# Reshaping a nanobody against acylphosphatase

The target was acylphosphatase from a jawed vertebrate: MKAKTALFQTLFLYLLLLKATTMSEELLSVDYEVYGKVQGVFFRKYTQSEGKKLGLVGWVQNTPAGTVQGQLQGPASKVKQMQEWLRTTGSPQSRIIKAEFNNEKTIENLDFKDFKVAR

The starting nanobody, numbered sequentially along its chain: DVQLVESGGGLVQAGGSLRLSCAASGFTFSDYYMYWGRQAPGKGREWVSGIDDDGIDAAYASSVKGRFTISRDNAKNTLYLQMNNLKPEDTALYYCVKDKNPDSISYPYNFGLAYWGQGTQVTVSS

Folding the sequences together gives this model.
Amino acid sequence: MKAKTALFQTLFLYLLLLKATTMSEELLSVDYEVYGKVQGVFFRKYTQSEGKKLGLVGWVQNTPAGTVQGQLQGPASKVKQMQEWLRTTGSPQSRIIKAEFNNEKTIENLDFKDFKVAR
Amino acid sequence: DVQLVESGGGLVQAGGSLRLSCAASGFTFSDYYMYWGRQAPGKGREWVSGIDDDGIDAAYASSVKGRFTISRDNAKNTLYLQMNNLKPEDTALYYCVKDKNPDSISYPYNFGLAYWGQGTQVTVSS
Repeated sequence: MKAKTALFQTLFLYLLLLKATTMSEELLSVDYEVYGKVQGVFFRKYTQSEGKKLGLVGWVQNTPAGTVQGQLQGPASKVKQMQEWLRTTGSPQSRIIKAEFNNEKTIENLDFKDFKVAR
Repeated sequence: DVQLVESGGGLVQAGGSLRLSCAASGFTFSDYYMYWGRQAPGKGREWVSGIDDDGIDAAYASSVKGRFTISRDNAKNTLYLQMNNLKPEDTALYYCVKDKNPDSISYPYNFGLAYWGQGTQVTVSS
């Protein structure tokens, strides 16, 4: 009975590990809007640079309302890091009041090739 | 054949104003972020101001904020720096600097990733 129990436990651990590995490679897409002193402070350029540094794709744009908006796509762990950067850091001269995130979803394929500053 | 030609420097008394110009050629000016840098006698190069490709987003060194205004005219391929309330410590050779599509945070302090013009001298007397 020991050999059958050990084999079952080993297979079960492999299945759990495979499942965890698959979940860690998940791609996310999220829309964002950042409020505060975020225009006139190079926020779009720093957002593009941070996104590229993290291996993310998407875009960033100034709005007529004085906010910065865009879309992020990439590995879930990197998207979460970028969300924290947008919430707490931004460009050196910015003052972020809040960051809103919407339409967060799992995707199978990236919709962009790079991280662009949009008009 | 990127060319950046600065002009508008000169001798001015403290409290005075100057407007610098930079004529750009050899690249699609409207595609690039542009900057002003300066170098005072015996000192290293200093970032002064930057402006994005469409002229909406600008940033300034703390030493010049509120006194200097960067602008651009993409139809004329020209970058400007309006300098008001000039001080003796503003005395320097002022350079027009082109973005070379770098990672943004260390730019324009990475000379391998930027193109600098010849400069125009600004001298502010007491």

Every structure and outcome here is a model's prediction, and none was tested at the bench.

## Y33I/D103N

Let's begin with Tyr33 in the binder's CDR1 and Asp103 in CDR3, whose contacts were unknown because the starting design had no reliable pose.

So here's the deal with Y33I/D103N: it was predicted to bind better, and it became the working design. Ile33 packed on target Phe42, while Asn103 grazed target Lys52. A compact hydrophobic side chain plausibly suited that ring, though either swap could have helped.

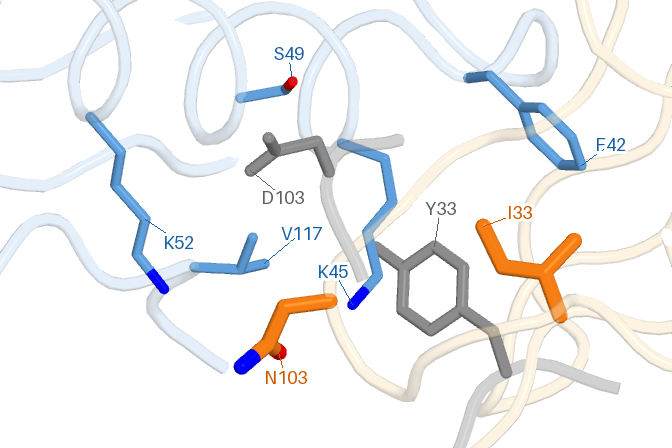
Y33I/D103N near target Phe42 and Lys52, with old side chains gray, new ones orange and target residues blue. These views use one predicted model apiece and draw its polar contacts as dashes; the text follows the consensus of the predictions, so the two can differ.

## A58F/I105L/Y107F/G112E

In CDR2, Ala58 brushed target Gly40, Val41 and Phe42. In CDR3, Ile105 packed on target Lys45 and Tyr46, Tyr107 touched Pro92 and bonded through its backbone to Tyr46, and Gly112 had no lasting contact.

Against the working design, predicted binding was judged better, and all four swaps stayed. Phe58 packed on target Gly40 and paired backbones with Phe42. Leu105 kept the old packing and added a backbone hydrogen bond to Tyr46, while Phe107 and Glu112 made no stable contact. The new bonds may have anchored the loops.

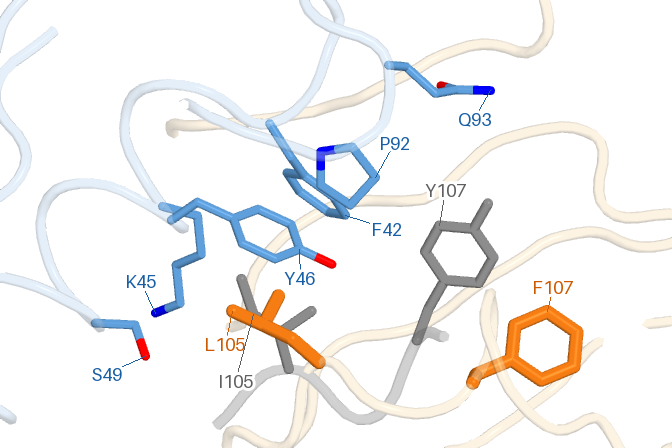
I105L and Y107F near target Lys45, Tyr46 and Pro92.

## F58L/A59P

Next came that same Phe58 and its CDR2 neighbor Ala59, which rested on target Val41 and Phe42.

Following F58L/A59P, the binder was predicted to bind far more weakly, and we left it behind. No credible pose remained. Proline lacks an amide hydrogen and restricts the chain, so it may have disrupted the backbone pairing next door.

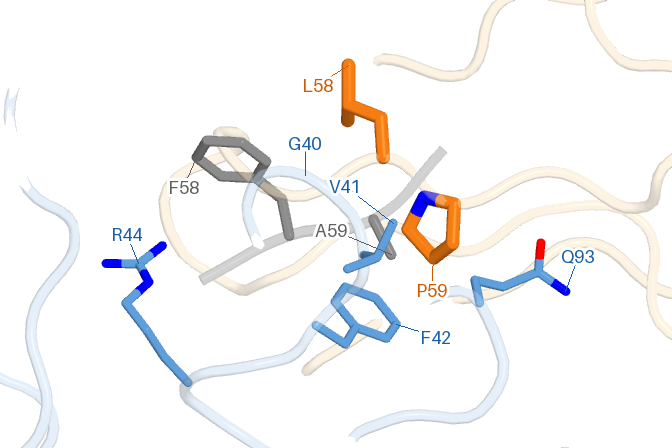
F58L/A59P near target Gly40, Val41 and Phe42.

## I33V/G50R/I56L/L105S

Ile33 lay against target Phe42 and Lys45, and Leu105 against Lys45 and Tyr46. In CDR2, Gly50 grazed target Phe42, while Ile56 packed on Val117 and Arg119 and bonded through its backbone to Arg44.

Binding-wise, this variant was predicted to be impaired, and it was dropped. The pose shifted. Arg50 reached target Phe42 and Tyr46, and Ser105 met Ser49 and Lys52, but Val33 and Leu56 only skimmed the surface. Lost hydrophobic packing perhaps outweighed the new contacts.

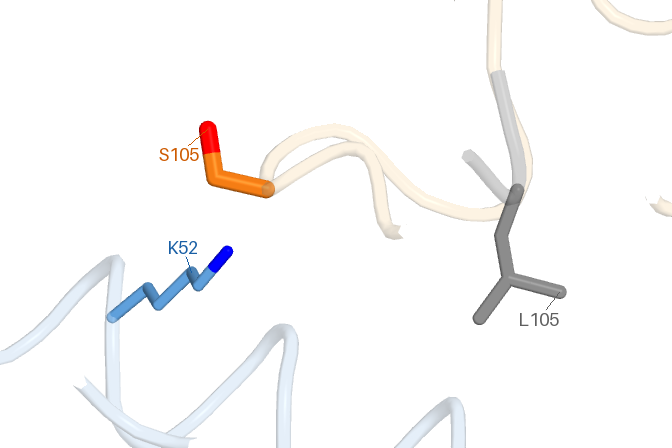
L105S near target Lys52, with the old binder laid onto the new pose.

## I56L/A59V

Now consider two CDR2 residues together: Ile56, against target Arg44, Val117 and Arg119, and Ala59, against Val41 and Phe42.

The computed verdict on I56L/A59V was destabilizing for binding, so the working design stood. Both new residues kept those contacts, but the binder's Tyr60 lost its backbone pairing with target Gly40. A bulkier Val59 may have nudged that strand away.

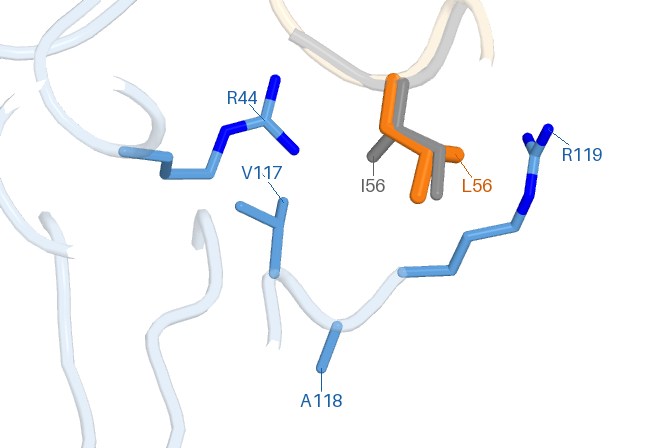
I56L near target Arg44, Val117 and Arg119.

## D54E/L113K

Asp54 in CDR2 just reached target Arg119, and Leu113 in CDR3 had no regular partner.

With D54E/L113K, the modelled association seemed to improve, and this became the working design. Glu54 still only grazed Arg119, and Lys113 stayed clear. The binder's Phe107 took over the backbone bond to target Tyr46 from Leu105, and its Pro108 settled on Pro92. The contacts offered no clear explanation for the gain.

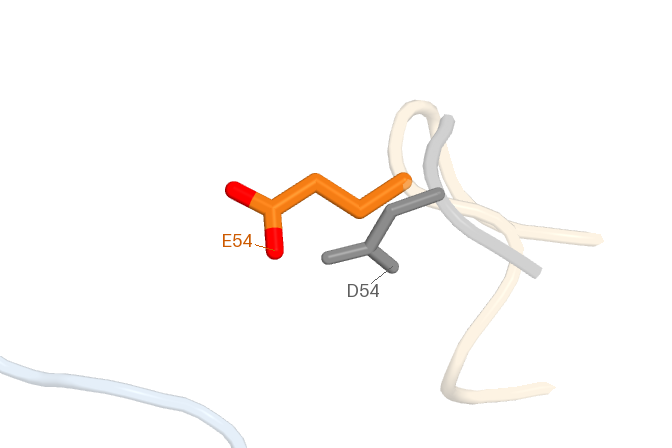
D54E, with no target residue close enough to draw.

## G55Y/D57Y

In CDR2, Gly55 brushed target Arg119. Asp57 packed on target Phe42, Arg44 and Lys45, hydrogen-bonded to the backbones of the latter two, and formed a salt bridge with Arg44.

Here's the deal with G55Y/D57Y: predicted binding was far worse, and we kept neither swap. The model found no dependable pose. A large, neutral tyrosine probably could not replace a small carboxylate gripping both backbone and positive charge, and Tyr55 may have added strain.

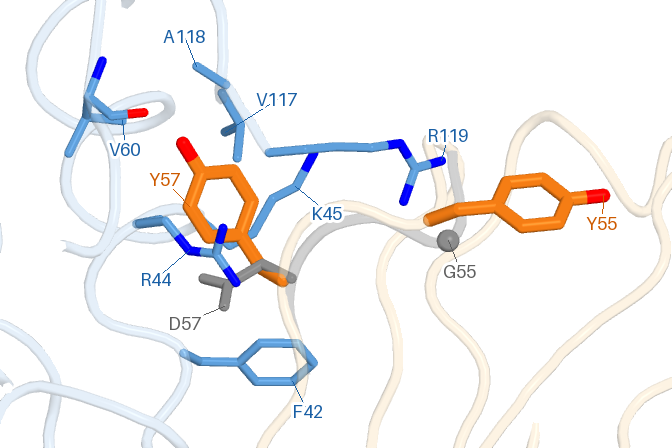
G55Y/D57Y laid onto the earlier pose, near target Phe42, Arg44, Lys45 and Arg119.

## I56V/P108D

Ile56 still sat on target Val117 and Arg119, and Pro108 in CDR3 on target Pro92.

Compared with the working design, this variant's predicted binding was judged worse, and it went no further. Val56 preserved the old contacts, whereas Asp108 held none. Trading a nonpolar ring for a charge beside target Pro92 was a possible cost, as was the shorter side chain at 56.

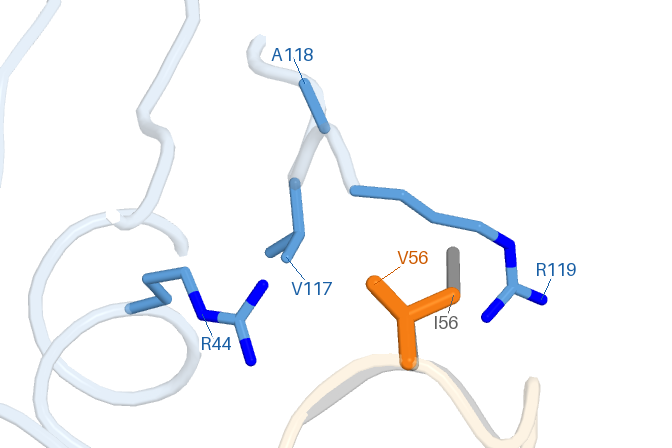
I56V near target Arg44, Val117 and Arg119.

## D53E/D57M/A59L

All three sites were in CDR2. Asp53 formed a salt bridge with target Lys45, Asp57 gripped Arg44 and Lys45, and Ala59 lay on Val41 and Phe42.

Following these swaps, binding was expected to be much weaker, and they were discarded. No convincing pose emerged. Glutamate preserved the charge at 53, so the likelier culprits were Met57, which could not form a salt bridge, and the bulkier Leu59.

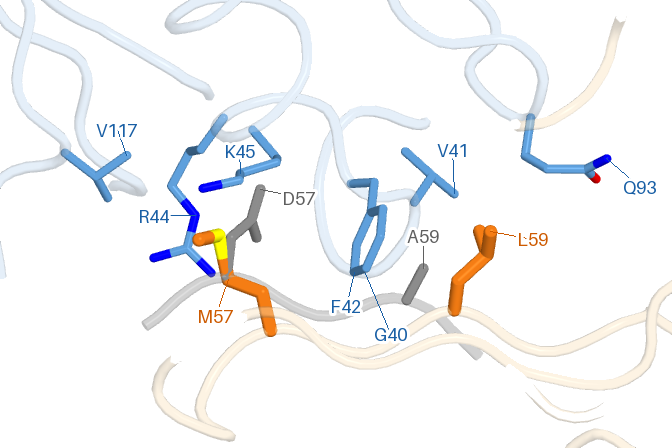
D57M and A59L near target Val41, Phe42, Arg44 and Lys45.

## G55H/I56L/A59W/F107V

Gly55 and Ile56 faced target Arg119, and Ala59 faced Val41 and Phe42. In CDR3, Phe107 touched target Gln93 and bonded through its backbone to Tyr46.

Binding-wise, the prediction was severely impaired, so the working design stayed. His55 and Leu56 kept the old contacts, and Trp59 even added target Gln93. But Val107 let go, and the binder's Pro108 left target Pro92. Crowding at 59 or a looser CDR3 could have been responsible.

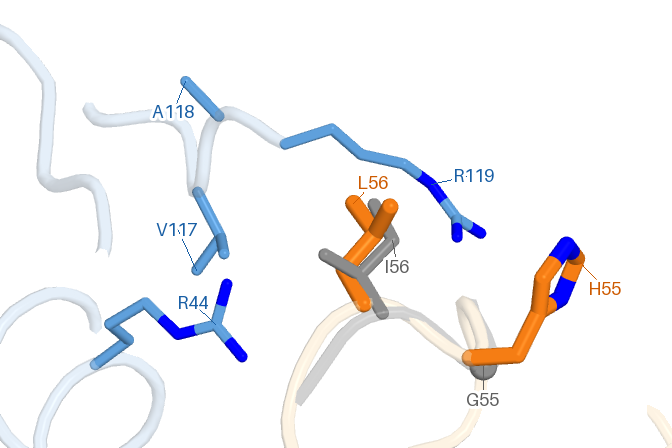
G55H and I56L near target Arg44, Val117 and Arg119.

## I33A/D53G

Here Ile33 in CDR1 was packing on target Phe42, and Asp53 in CDR2 was paired with target Lys45.

The model's verdict on I33A/D53G was destabilizing for binding, and we moved on without it. Neither shortened residue held a contact. The binder's Asp52 picked up a salt bridge to Lys45 and its Leu105 reached Phe42, but these apparently fell short of compensating.

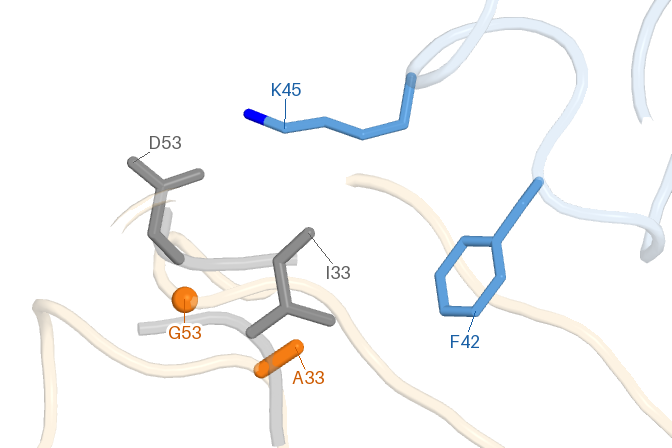
I33A/D53G near target Phe42 and Lys45.

## D52Y/D57S/F58T

Back in CDR2, Asp52 leaned on target Lys45, Asp57 held Arg44 and Lys45, and Phe58 paired backbones with Phe42.

With D52Y/D57S/F58T, the predicted association seemed to deteriorate sharply, and the variant was set aside. Its pose could not be trusted. Removing two negative charges beside target Arg44 and Lys45 was a plausible cause.

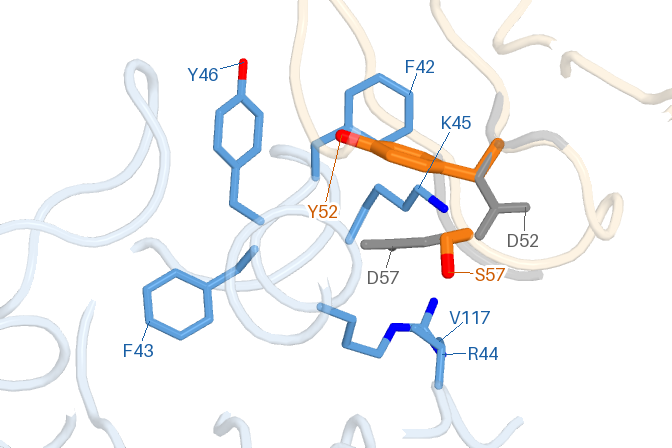
D52Y and D57S laid onto the earlier pose, near target Phe42, Arg44 and Lys45.

## I33W/L105F/F107L/P108V

Ile33 touched target Phe42. Along CDR3, Leu105 met target Lys45 and Tyr46, Phe107 met Tyr46 and Gln93, and Pro108 met Pro92.

So here's the deal: this variant was predicted to bind far worse, and it was not kept. Trp33 added target Lys45 and Phe105 added Ser49. Val108 stayed on Pro92, while Leu107 moved to Phe42 and lost the bond to Tyr46. Notice that extra contacts did not ensure a better fit; the larger rings may have crowded the site.

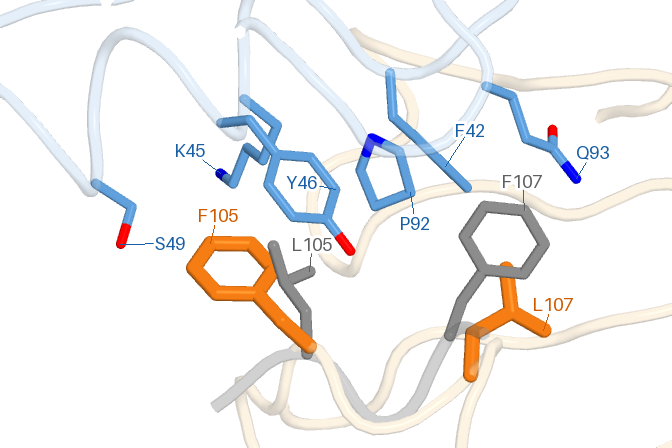
L105F and F107L near target Phe42, Lys45, Tyr46 and Ser49.

## D57N/F58D/L105I/P108L

In CDR2, Asp57 bridged to target Arg44 and Phe58 bonded to the Phe42 backbone. In CDR3, Leu105 covered target Lys45 and Tyr46, and Pro108 covered Pro92.

Its computed binding was judged far worse than the working design's, which remained in place. There was no reliable pose. Asparagine has aspartate's shape without its charge, which suggested that charge mattered at 57, though the other swaps clouded the comparison.

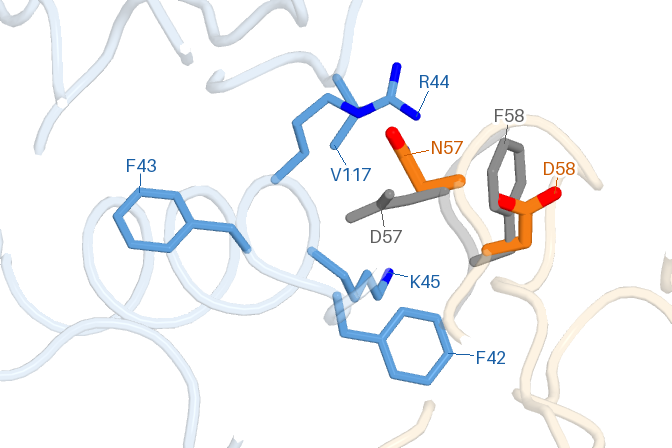
D57N and F58D laid onto the earlier pose, near target Phe42, Arg44 and Lys45.

## Y35W/G50H/F58G

Tyr35 in CDR1 and Gly50 in CDR2 each grazed target Phe42, whose backbone was paired with the binder's Phe58.

Following Y35W/G50H/F58G, the binder was predicted to bind more strongly, and the swaps were kept. The pose shifted: His50 packed on target Phe42, Gly58 paired backbones with Gly40, and Trp35 made no lasting contact. The binder's Ile56 released target Arg44 and Val117, while its Asp52 and Glu54 formed salt bridges with Arg44. Glycine's flexibility may have allowed this rearrangement.

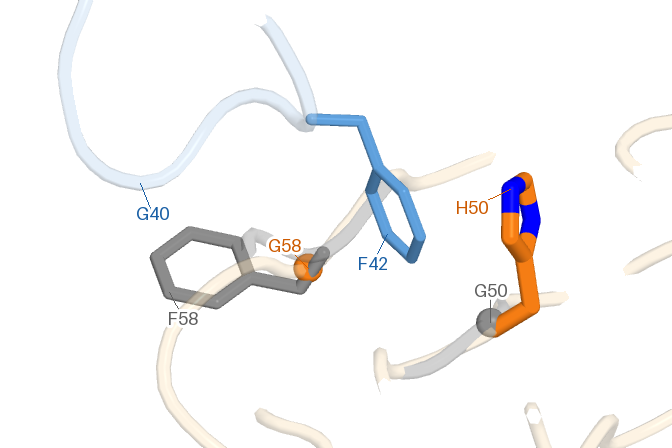
G50H and F58G near target Gly40 and Phe42, with the old binder laid onto the new pose.

## What this target wants from a binder

That last variant was the best overall, with a confidently modelled interface and far better predicted binding than the start: DVQLVESGGGLVQAGGSLRLSCAASGFTFSDYIMWWGRQAPGKGREWVSHIDDEGIDGAYASSVKGRFTISRDNAKNTLYLQMNNLKPEDTALYYCVKDKNPNSLSFPYNFEKAYWGQGTQVTVSS

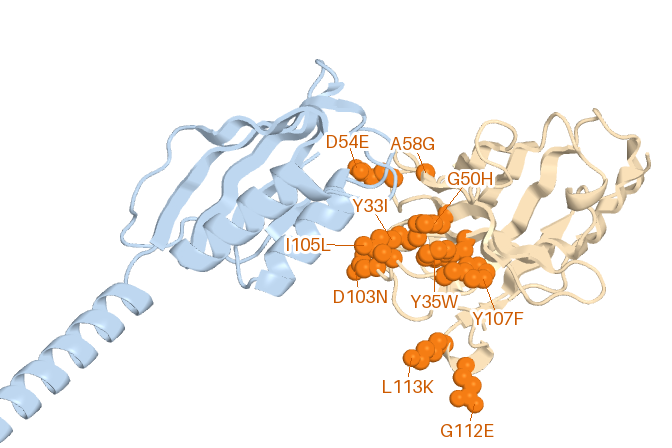
The final complex, target pale blue and binder pale orange, with side chains that differ from the start as orange spheres.

So what should you take home? First, the predictions favored surrounding target Phe42 with modestly sized side chains, including the binder's Ile33, His50, Ala59 and Leu105. Leu105 also covered target Lys45 and Tyr46.

Second, they favored an acidic CDR2. Asp52, Glu54 and Asp57 all paired with target Arg44, and Asp53 with Lys45. Every variant that replaced Asp57 lost its pose.

Third, they favored backbone hydrogen bonds, from the binder's Gly58 to target Gly40, framework Tyr60 to Gln93, and Leu105 to Tyr46. Position 58 tolerated both phenylalanine and glycine, so its backbone probably mattered more than its bulk.

The predictions argued against removing the charge at 57, enlarging Ala59, or moving away from Ile33, Ile56 and Leu105. Because swaps always came in groups, each of these preferences remains an inference.